# Binder design against a Paenibacillus MoaD/ThiS family protein

The target is a MoaD/ThiS family protein from Paenibacillus.

Target sequence: MITVILPQFLTSLARNQQEIQVEVTDLAELENYLASSFPALKEKLWESNGTTKRNVLFVLNDNLIKFEDYKVIQFKQDDELNIILQFAGG

Starting minibinder: EEEEEEEEEEEERELLRDFFRTVYRIFLRLVRKGDPKKLAKLAKDFLDAAKGNPVLRKNKKFFEILTKILKQAERGDYDEAEIRKLLEELAELQ

Structure prediction before any mutation:
Amino acid sequence: MITVILPQFLTSLARNQQEIQVEVTDLAELENYLASSFPALKEKLWESNGTTKRNVLFVLNDNLIKFEDYKVIQFKQDDELNIILQFAGG
Amino acid sequence: EEEEEEEEEEEERELLRDFFRTVYRIFLRLVRKGDPKKLAKLAKDFLDAAKGNPVLRKNKKFFEILTKILKQAERGDYDEAEIRKLLEELAELQ
């Protein structure tokens, strides 16, 4: 069980929740969970081919996850995953 | 009645403000733990990520603040009060 912390402006896509509790062990499982439970939120964070959008950053607890680590990162019990959107331009 | 272009610009400002405040919260938690190696790594990683972002890469204050945090953390003996002041400046960026 991890806590996913969302950007404030995306909370409306997650039933006005800024934090959601999710039973997943990696980013691929998180994508599948969001595709099922909050599909509009998933569309803001992932491309249709399963890669993350370029403007999405993940901070797992105190660590910014590098793109090269996305496929190997494993979540632990009570981890906090902050999802951050950086500005992509107008 | 509102213009769509004006609403998009306002959303972009809110996104950036949310980004700076989120970075502030993440860094503040780490500072409270007193782990200078992790603090330095996080500051470096955010500096590297910002270089690839067309808006953030132009924000001199963001880079100045994170660079000061990085340099203090690399010494391993940072003053938490000084870092917290830098983080407050970061949270107020536009």

All structures and binding outcomes here were computed, not measured.

Round 1. With I26L, A49V and N53D, predicted binding improved over the starting design. In binder helix 1, L26 kept contact with target V59 but left target N82. In helix 2, A49 had only grazed target L64, whereas the larger V49 reached target L57, plausibly adding hydrophobic burial. Loop residue D53 gave up a hydrogen bond to target Q86 but kept one to the backbone of target F87 and now also rested against that residue. Binder R29 gained polar links to target N61 and D62. All three changes were carried forward as the reference.

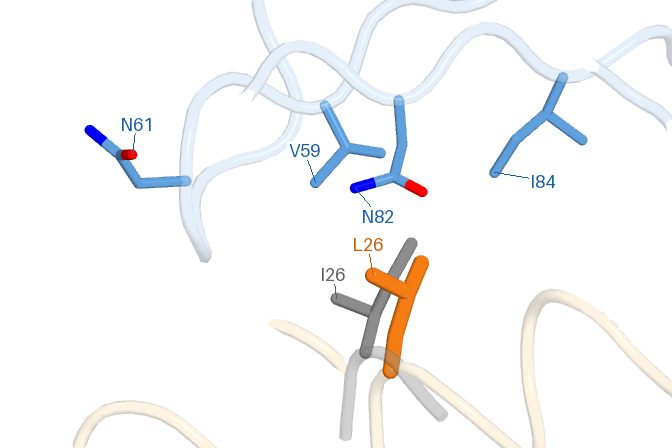
I26L near target V59, N61, N82 and I84, with the old side chain gray, the new one orange and target residues blue. Here and below, any dashes link polar atoms that lie close in one sampled model; the text goes by what most predictions agree on, which may be fewer bonds.

Round 2. Following L15F, F19M and L30F, the target was predicted to be bound far worse than by the reference. All three lay in helix 1. Binder F15 lost the leucine's contacts with target F9 and L85, while M19 and F30 stayed against target I84 and D62, respectively. A rigid ring may have fitted position 15 poorly.

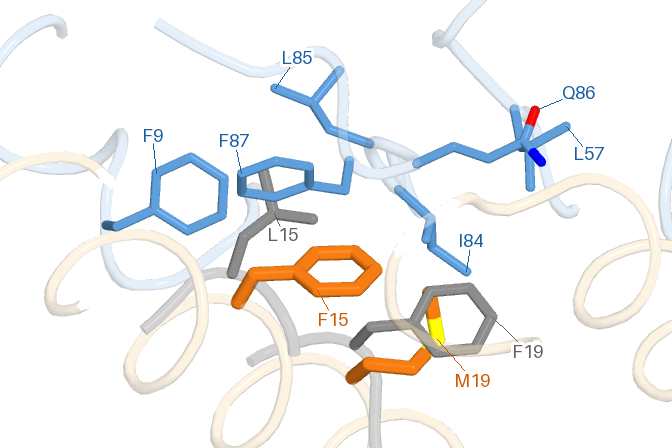
L15F and F19M near target F9, I84, L85, Q86 and F87.

Round 3. After E12R, L42R and V49Q, the modelled binder held the target far more loosely than the reference did. R12 in helix 1 still touched target F87. In helix 2, R42 hydrogen-bonded to target N63, and Q49 to target Q86 while remaining against target L57. The new bonds may not have repaid the cost of burying polar groups where hydrophobic ones had been.

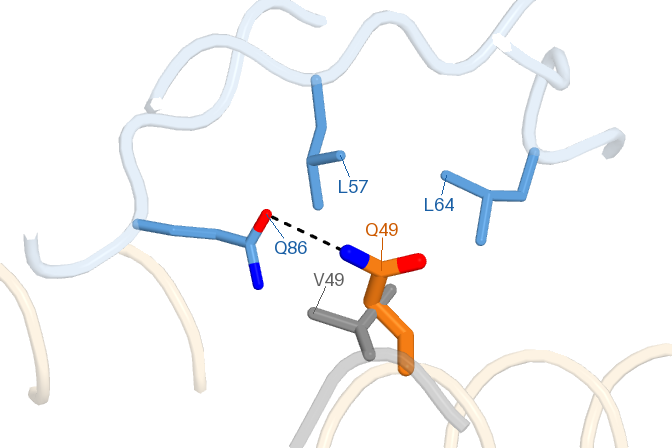
V49Q near target L57, L64 and Q86.

Round 4. As for F20Y, G52R and V55I, the binder was predicted to bind more tightly than the reference. Positions 20 in helix 1 and 52 in helix 2 had no lasting target contact before or after. Loop residue I55 offered target F87 a slightly larger hydrophobic side chain, and binder D53 gained a hydrogen bond to the backbone of target A88. A better-seated loop was one possible explanation. This design became the reference.

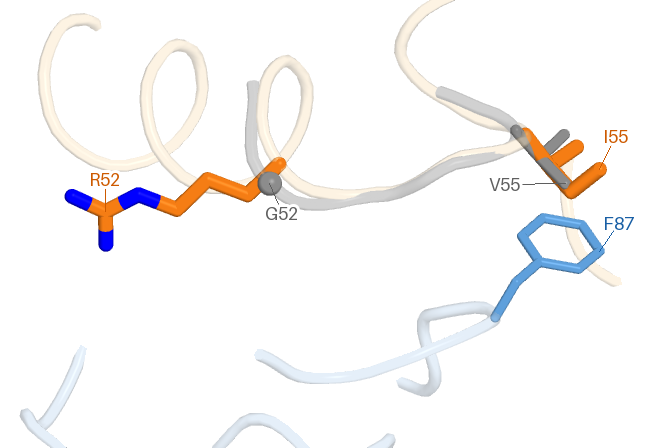
V55I and G52R, with target F87.

Round 5. The changes E8L, K85R and L90I left predicted binding about level with the reference. Neither old nor new residues at position 8 in helix 1 or positions 85 and 90 in helix 4 steadily touched the target. Binder R25 gained a hydrogen bond to target N82 without evident benefit, and the reference stayed.

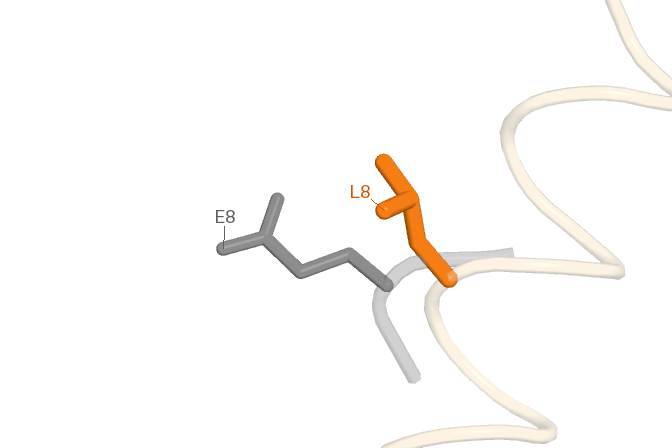
E8L, with no target residue close enough to draw.

Round 6. Following D18E, P54V and N59S, the target was expected to be bound about as well as by the reference. In helix 1, the longer E18 preserved the contacts with target P7 and F9 and the hydrogen bond to the backbone of target Q8. In the loop, V54 stayed against target A88 and added a backbone hydrogen bond, which proline cannot donate. Loop position 59 remained off the interface. The changes were not kept.

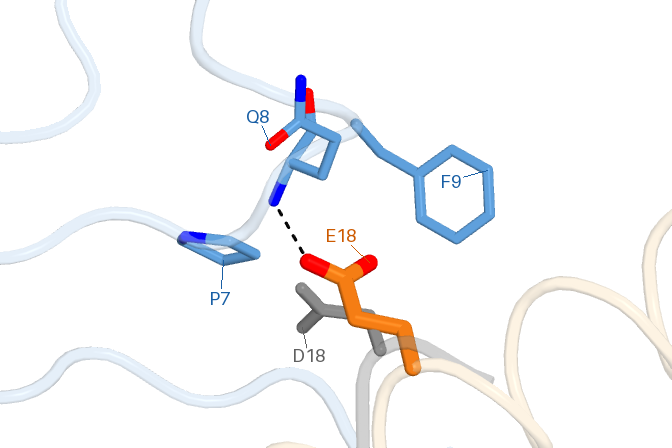
D18E near target P7, Q8 and F9.

Round 7. After E14R, D18E and F63I, the predicted hold on the target was looser than the reference's. E18 behaved as in round 6, casting suspicion on the other changes. R14 in helix 1 lost a faint contact with target F9. Position 63 in helix 3 made no steady target contact, but shrinking it may have disturbed the binder's fold: binder L15 left target L85, and binder F46 left target I84.

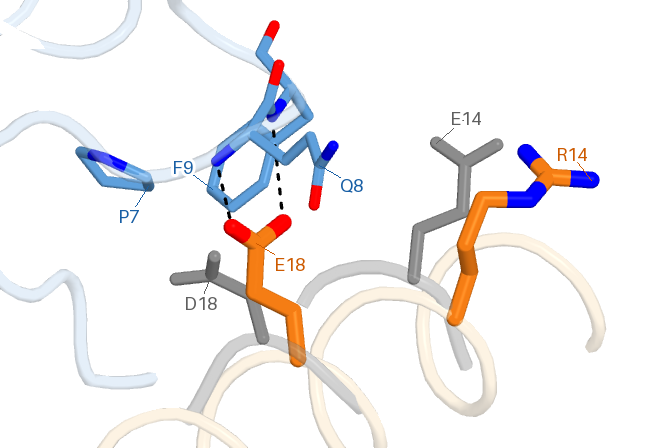
D18E and E14R near target P7, Q8 and F9.

Round 8. With D18A, K33I and L42H, the binder was predicted to bind far more loosely than the reference. The complex could not be modelled reliably, so the new contacts were unknown. In helix 1, the changes removed the acid that had bonded to the backbone of target Q8 and the lysine that had paired with target D62. In helix 2, they replaced a leucine lying at the edge of target D62 and L64.

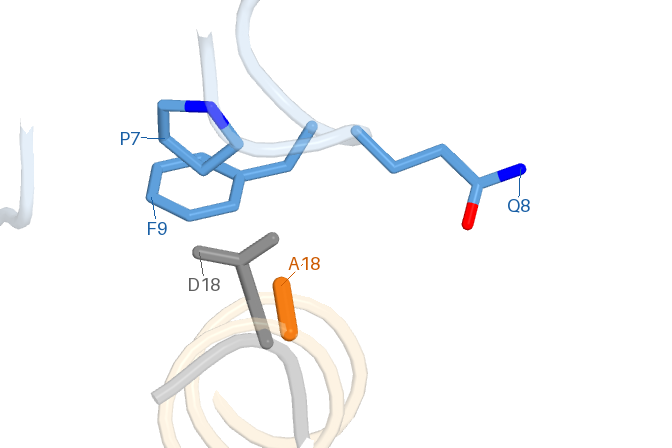
D18A near target P7, Q8 and F9.

Round 9. For L15Y, K33Y and L42F, the computed verdict was much weaker binding than the reference. Binder Y15 retained the leucine's partners and F42 reached target V59 and D62, but Y33 lost the salt bridge to D62. Binder L16 and D53 also stopped resting against target F87, and D53 lost its bond to target A88. The bulkier rings may have displaced their neighbours.

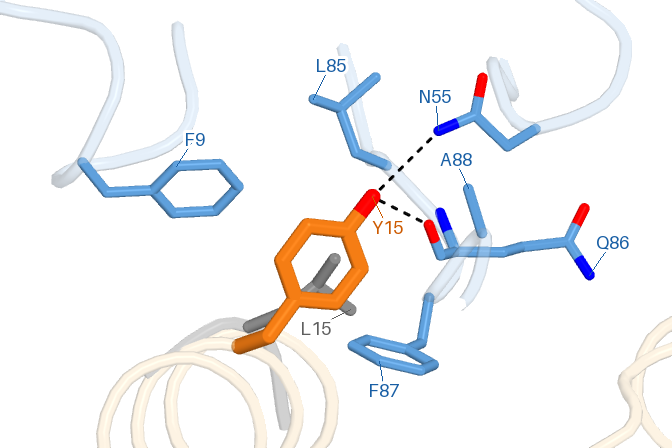
L15Y near target F9, L85, Q86 and F87.

Round 10. Following L15P, F19M and R25M in helix 1, the target was predicted to be bound far worse than by the reference. Binder P15 kept target F9 and reached A88 but lost L85, Q86 and F87, and proline probably strained the helix too. M19 touched target I84 and Q86, while M25 lost a marginal contact with target Q18. Binder D53 lost its bond to the backbone of target F87.

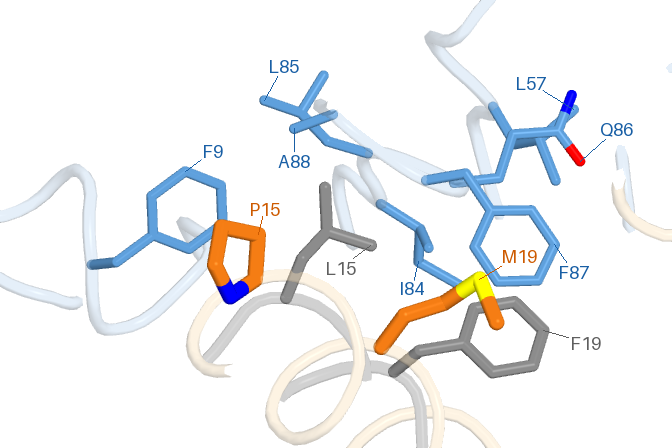
L15P and F19M near target F9, I84, L85, Q86 and F87.

Round 11. After F46I, V49E and L56M, the modelled grip was far looser than the reference's. In helix 2, the smaller I46 no longer reached target I84, and E49 put a charge against hydrophobic target L57, both plausibly costly. Loop residue M56 still touched target F87, but binder D53 lost its bonds to the target backbone.

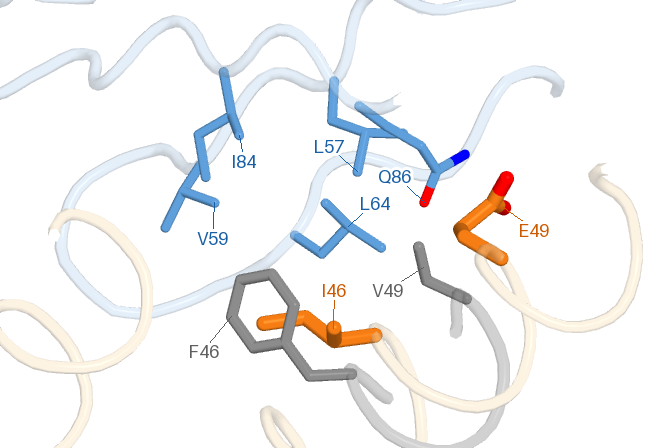
V49E and F46I near target L57, V59, L64 and I84.

Round 12. As for E12P, L16M and K33F, all in helix 1, predicted binding was looser than the reference's. Binder P12 and M16 both stayed against target F87, whereas F33 could not replace the salt bridge to target D62. That loss, or proline's disruption of the helix, could have explained the decline.

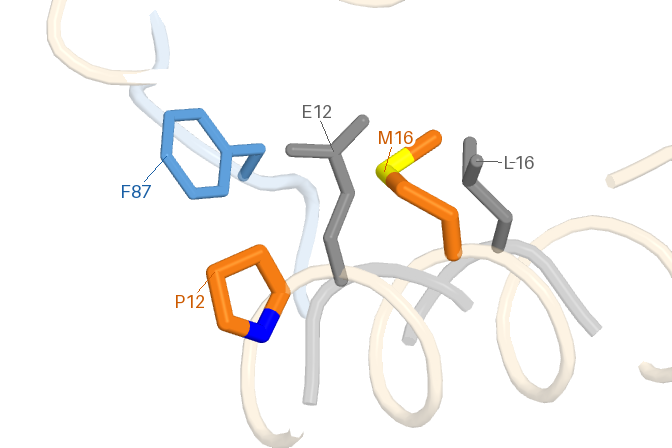
L16M and E12P near target F87.

Round 13. The changes L26I, L42R and V49T greatly weakened predicted binding relative to the reference. Binder I26 kept target V59 and added D62, and R42 hydrogen-bonded to target D62 and N63. T49, similar to valine in shape but polar, only brushed target L57. As in round 3, new hydrogen bonds apparently did not compensate for lost hydrophobic character in helix 2.

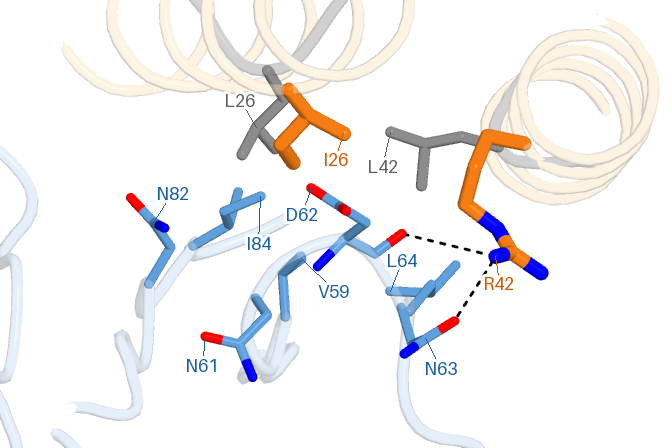
L26I and L42R near target V59, D62, N63 and L64.

Round 14. Following K38L, D45E and I55H, the target was expected to be bound far worse than by the reference. In helix 2, position 38 traded a faint contact with target D62 for one with N63, and E45 remained against target L64. Loop residue H55 still met target F87, but binder L56 no longer did. Histidine may have suited this hydrophobic cluster poorly, though such small contact shifts did not explain the size of the drop.

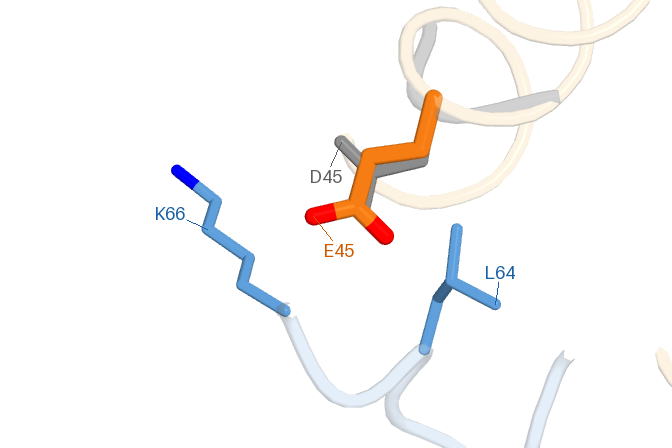
D45E near target L64 and K66.

Round 15. After R29I, V49L and L56F, the binder was computed to hold on far more loosely than the reference. I29 in helix 1 lost the arginine's salt bridges to target D62 and E80 and its bond to the backbone of target N61, a likely cost. Binder L49 kept target L57 and reached F67, while loop residue F56 moved from target F87 to Q86. Binder L16 also left target F87, and binder F46 left target I84.

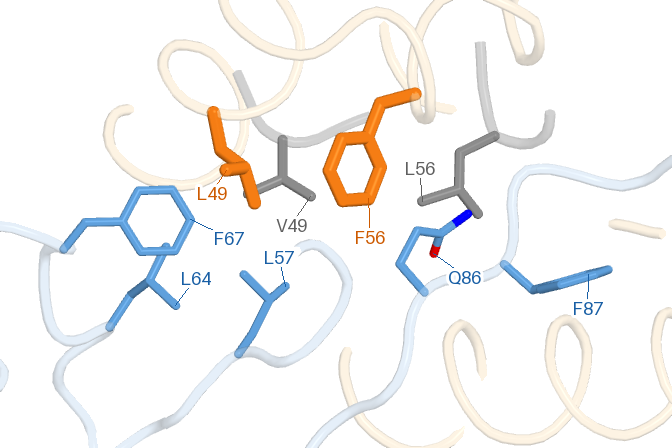
V49L and L56F near target L57, F67, Q86 and F87.

Round 16. With E12D, F19I and P54L, the binder was predicted to bind more loosely than the reference. In helix 1, D12 still touched target F87, but I19 left target I84 for F87. Loop residue L54 shifted from target A88 to G89, and binder D53 lost its bond to A88. These losses may have outweighed a new salt bridge between binder R25 and target E80.

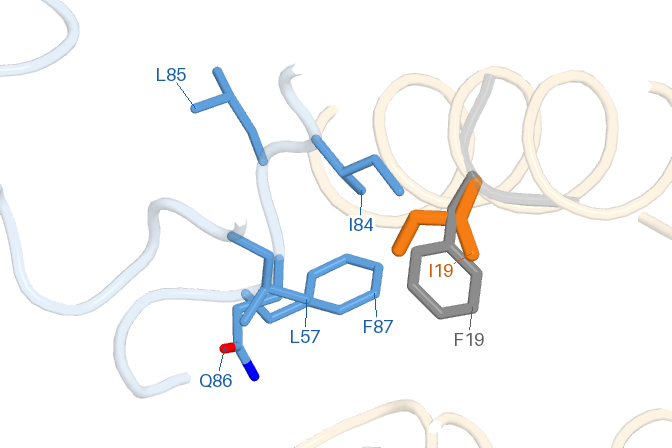
F19I near target I84, Q86 and F87.

The best design was that of round 4, carrying F20Y, I26L, A49V, G52R, N53D and V55I. It was predicted to bind far better than the start, with a confidently modelled interface.

Final sequence: EEEEEEEEEEEERELLRDFYRTVYRLFLRLVRKGDPKKLAKLAKDFLDVAKRDPILRKNKKFFEILTKILKQAERGDYDEAEIRKLLEELAELQ

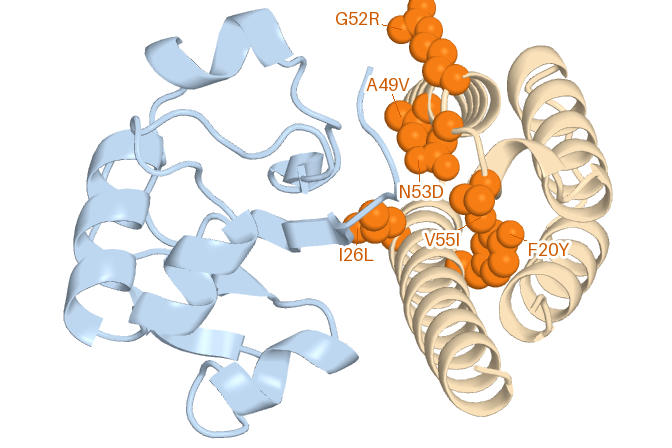
The final complex, with the target pale blue, the binder pale orange and side chains that differ from the start as orange spheres.

Because changes always came in groups, single-position preferences remain inferences. The predictions favor surrounding target F87 with aliphatic side chains at binder positions 15, 16, 55 and 56, with binder D53 bonding to the backbone of target F87 and A88. They favor binder F19 and F46 against target I84, L26 against target V59, and a compact hydrophobic V49 against target L57. On the polar side, they favor binder R29 facing target D62 and E80, K33 facing target D62, and either acid at position 18 beside the backbone of target Q8. The patterns to avoid, all found in designs with weaker predicted binding, were rings or proline at binder position 15, polar or larger residues at 49, replacement of L42, and loss of the positive charge at 29 or 33.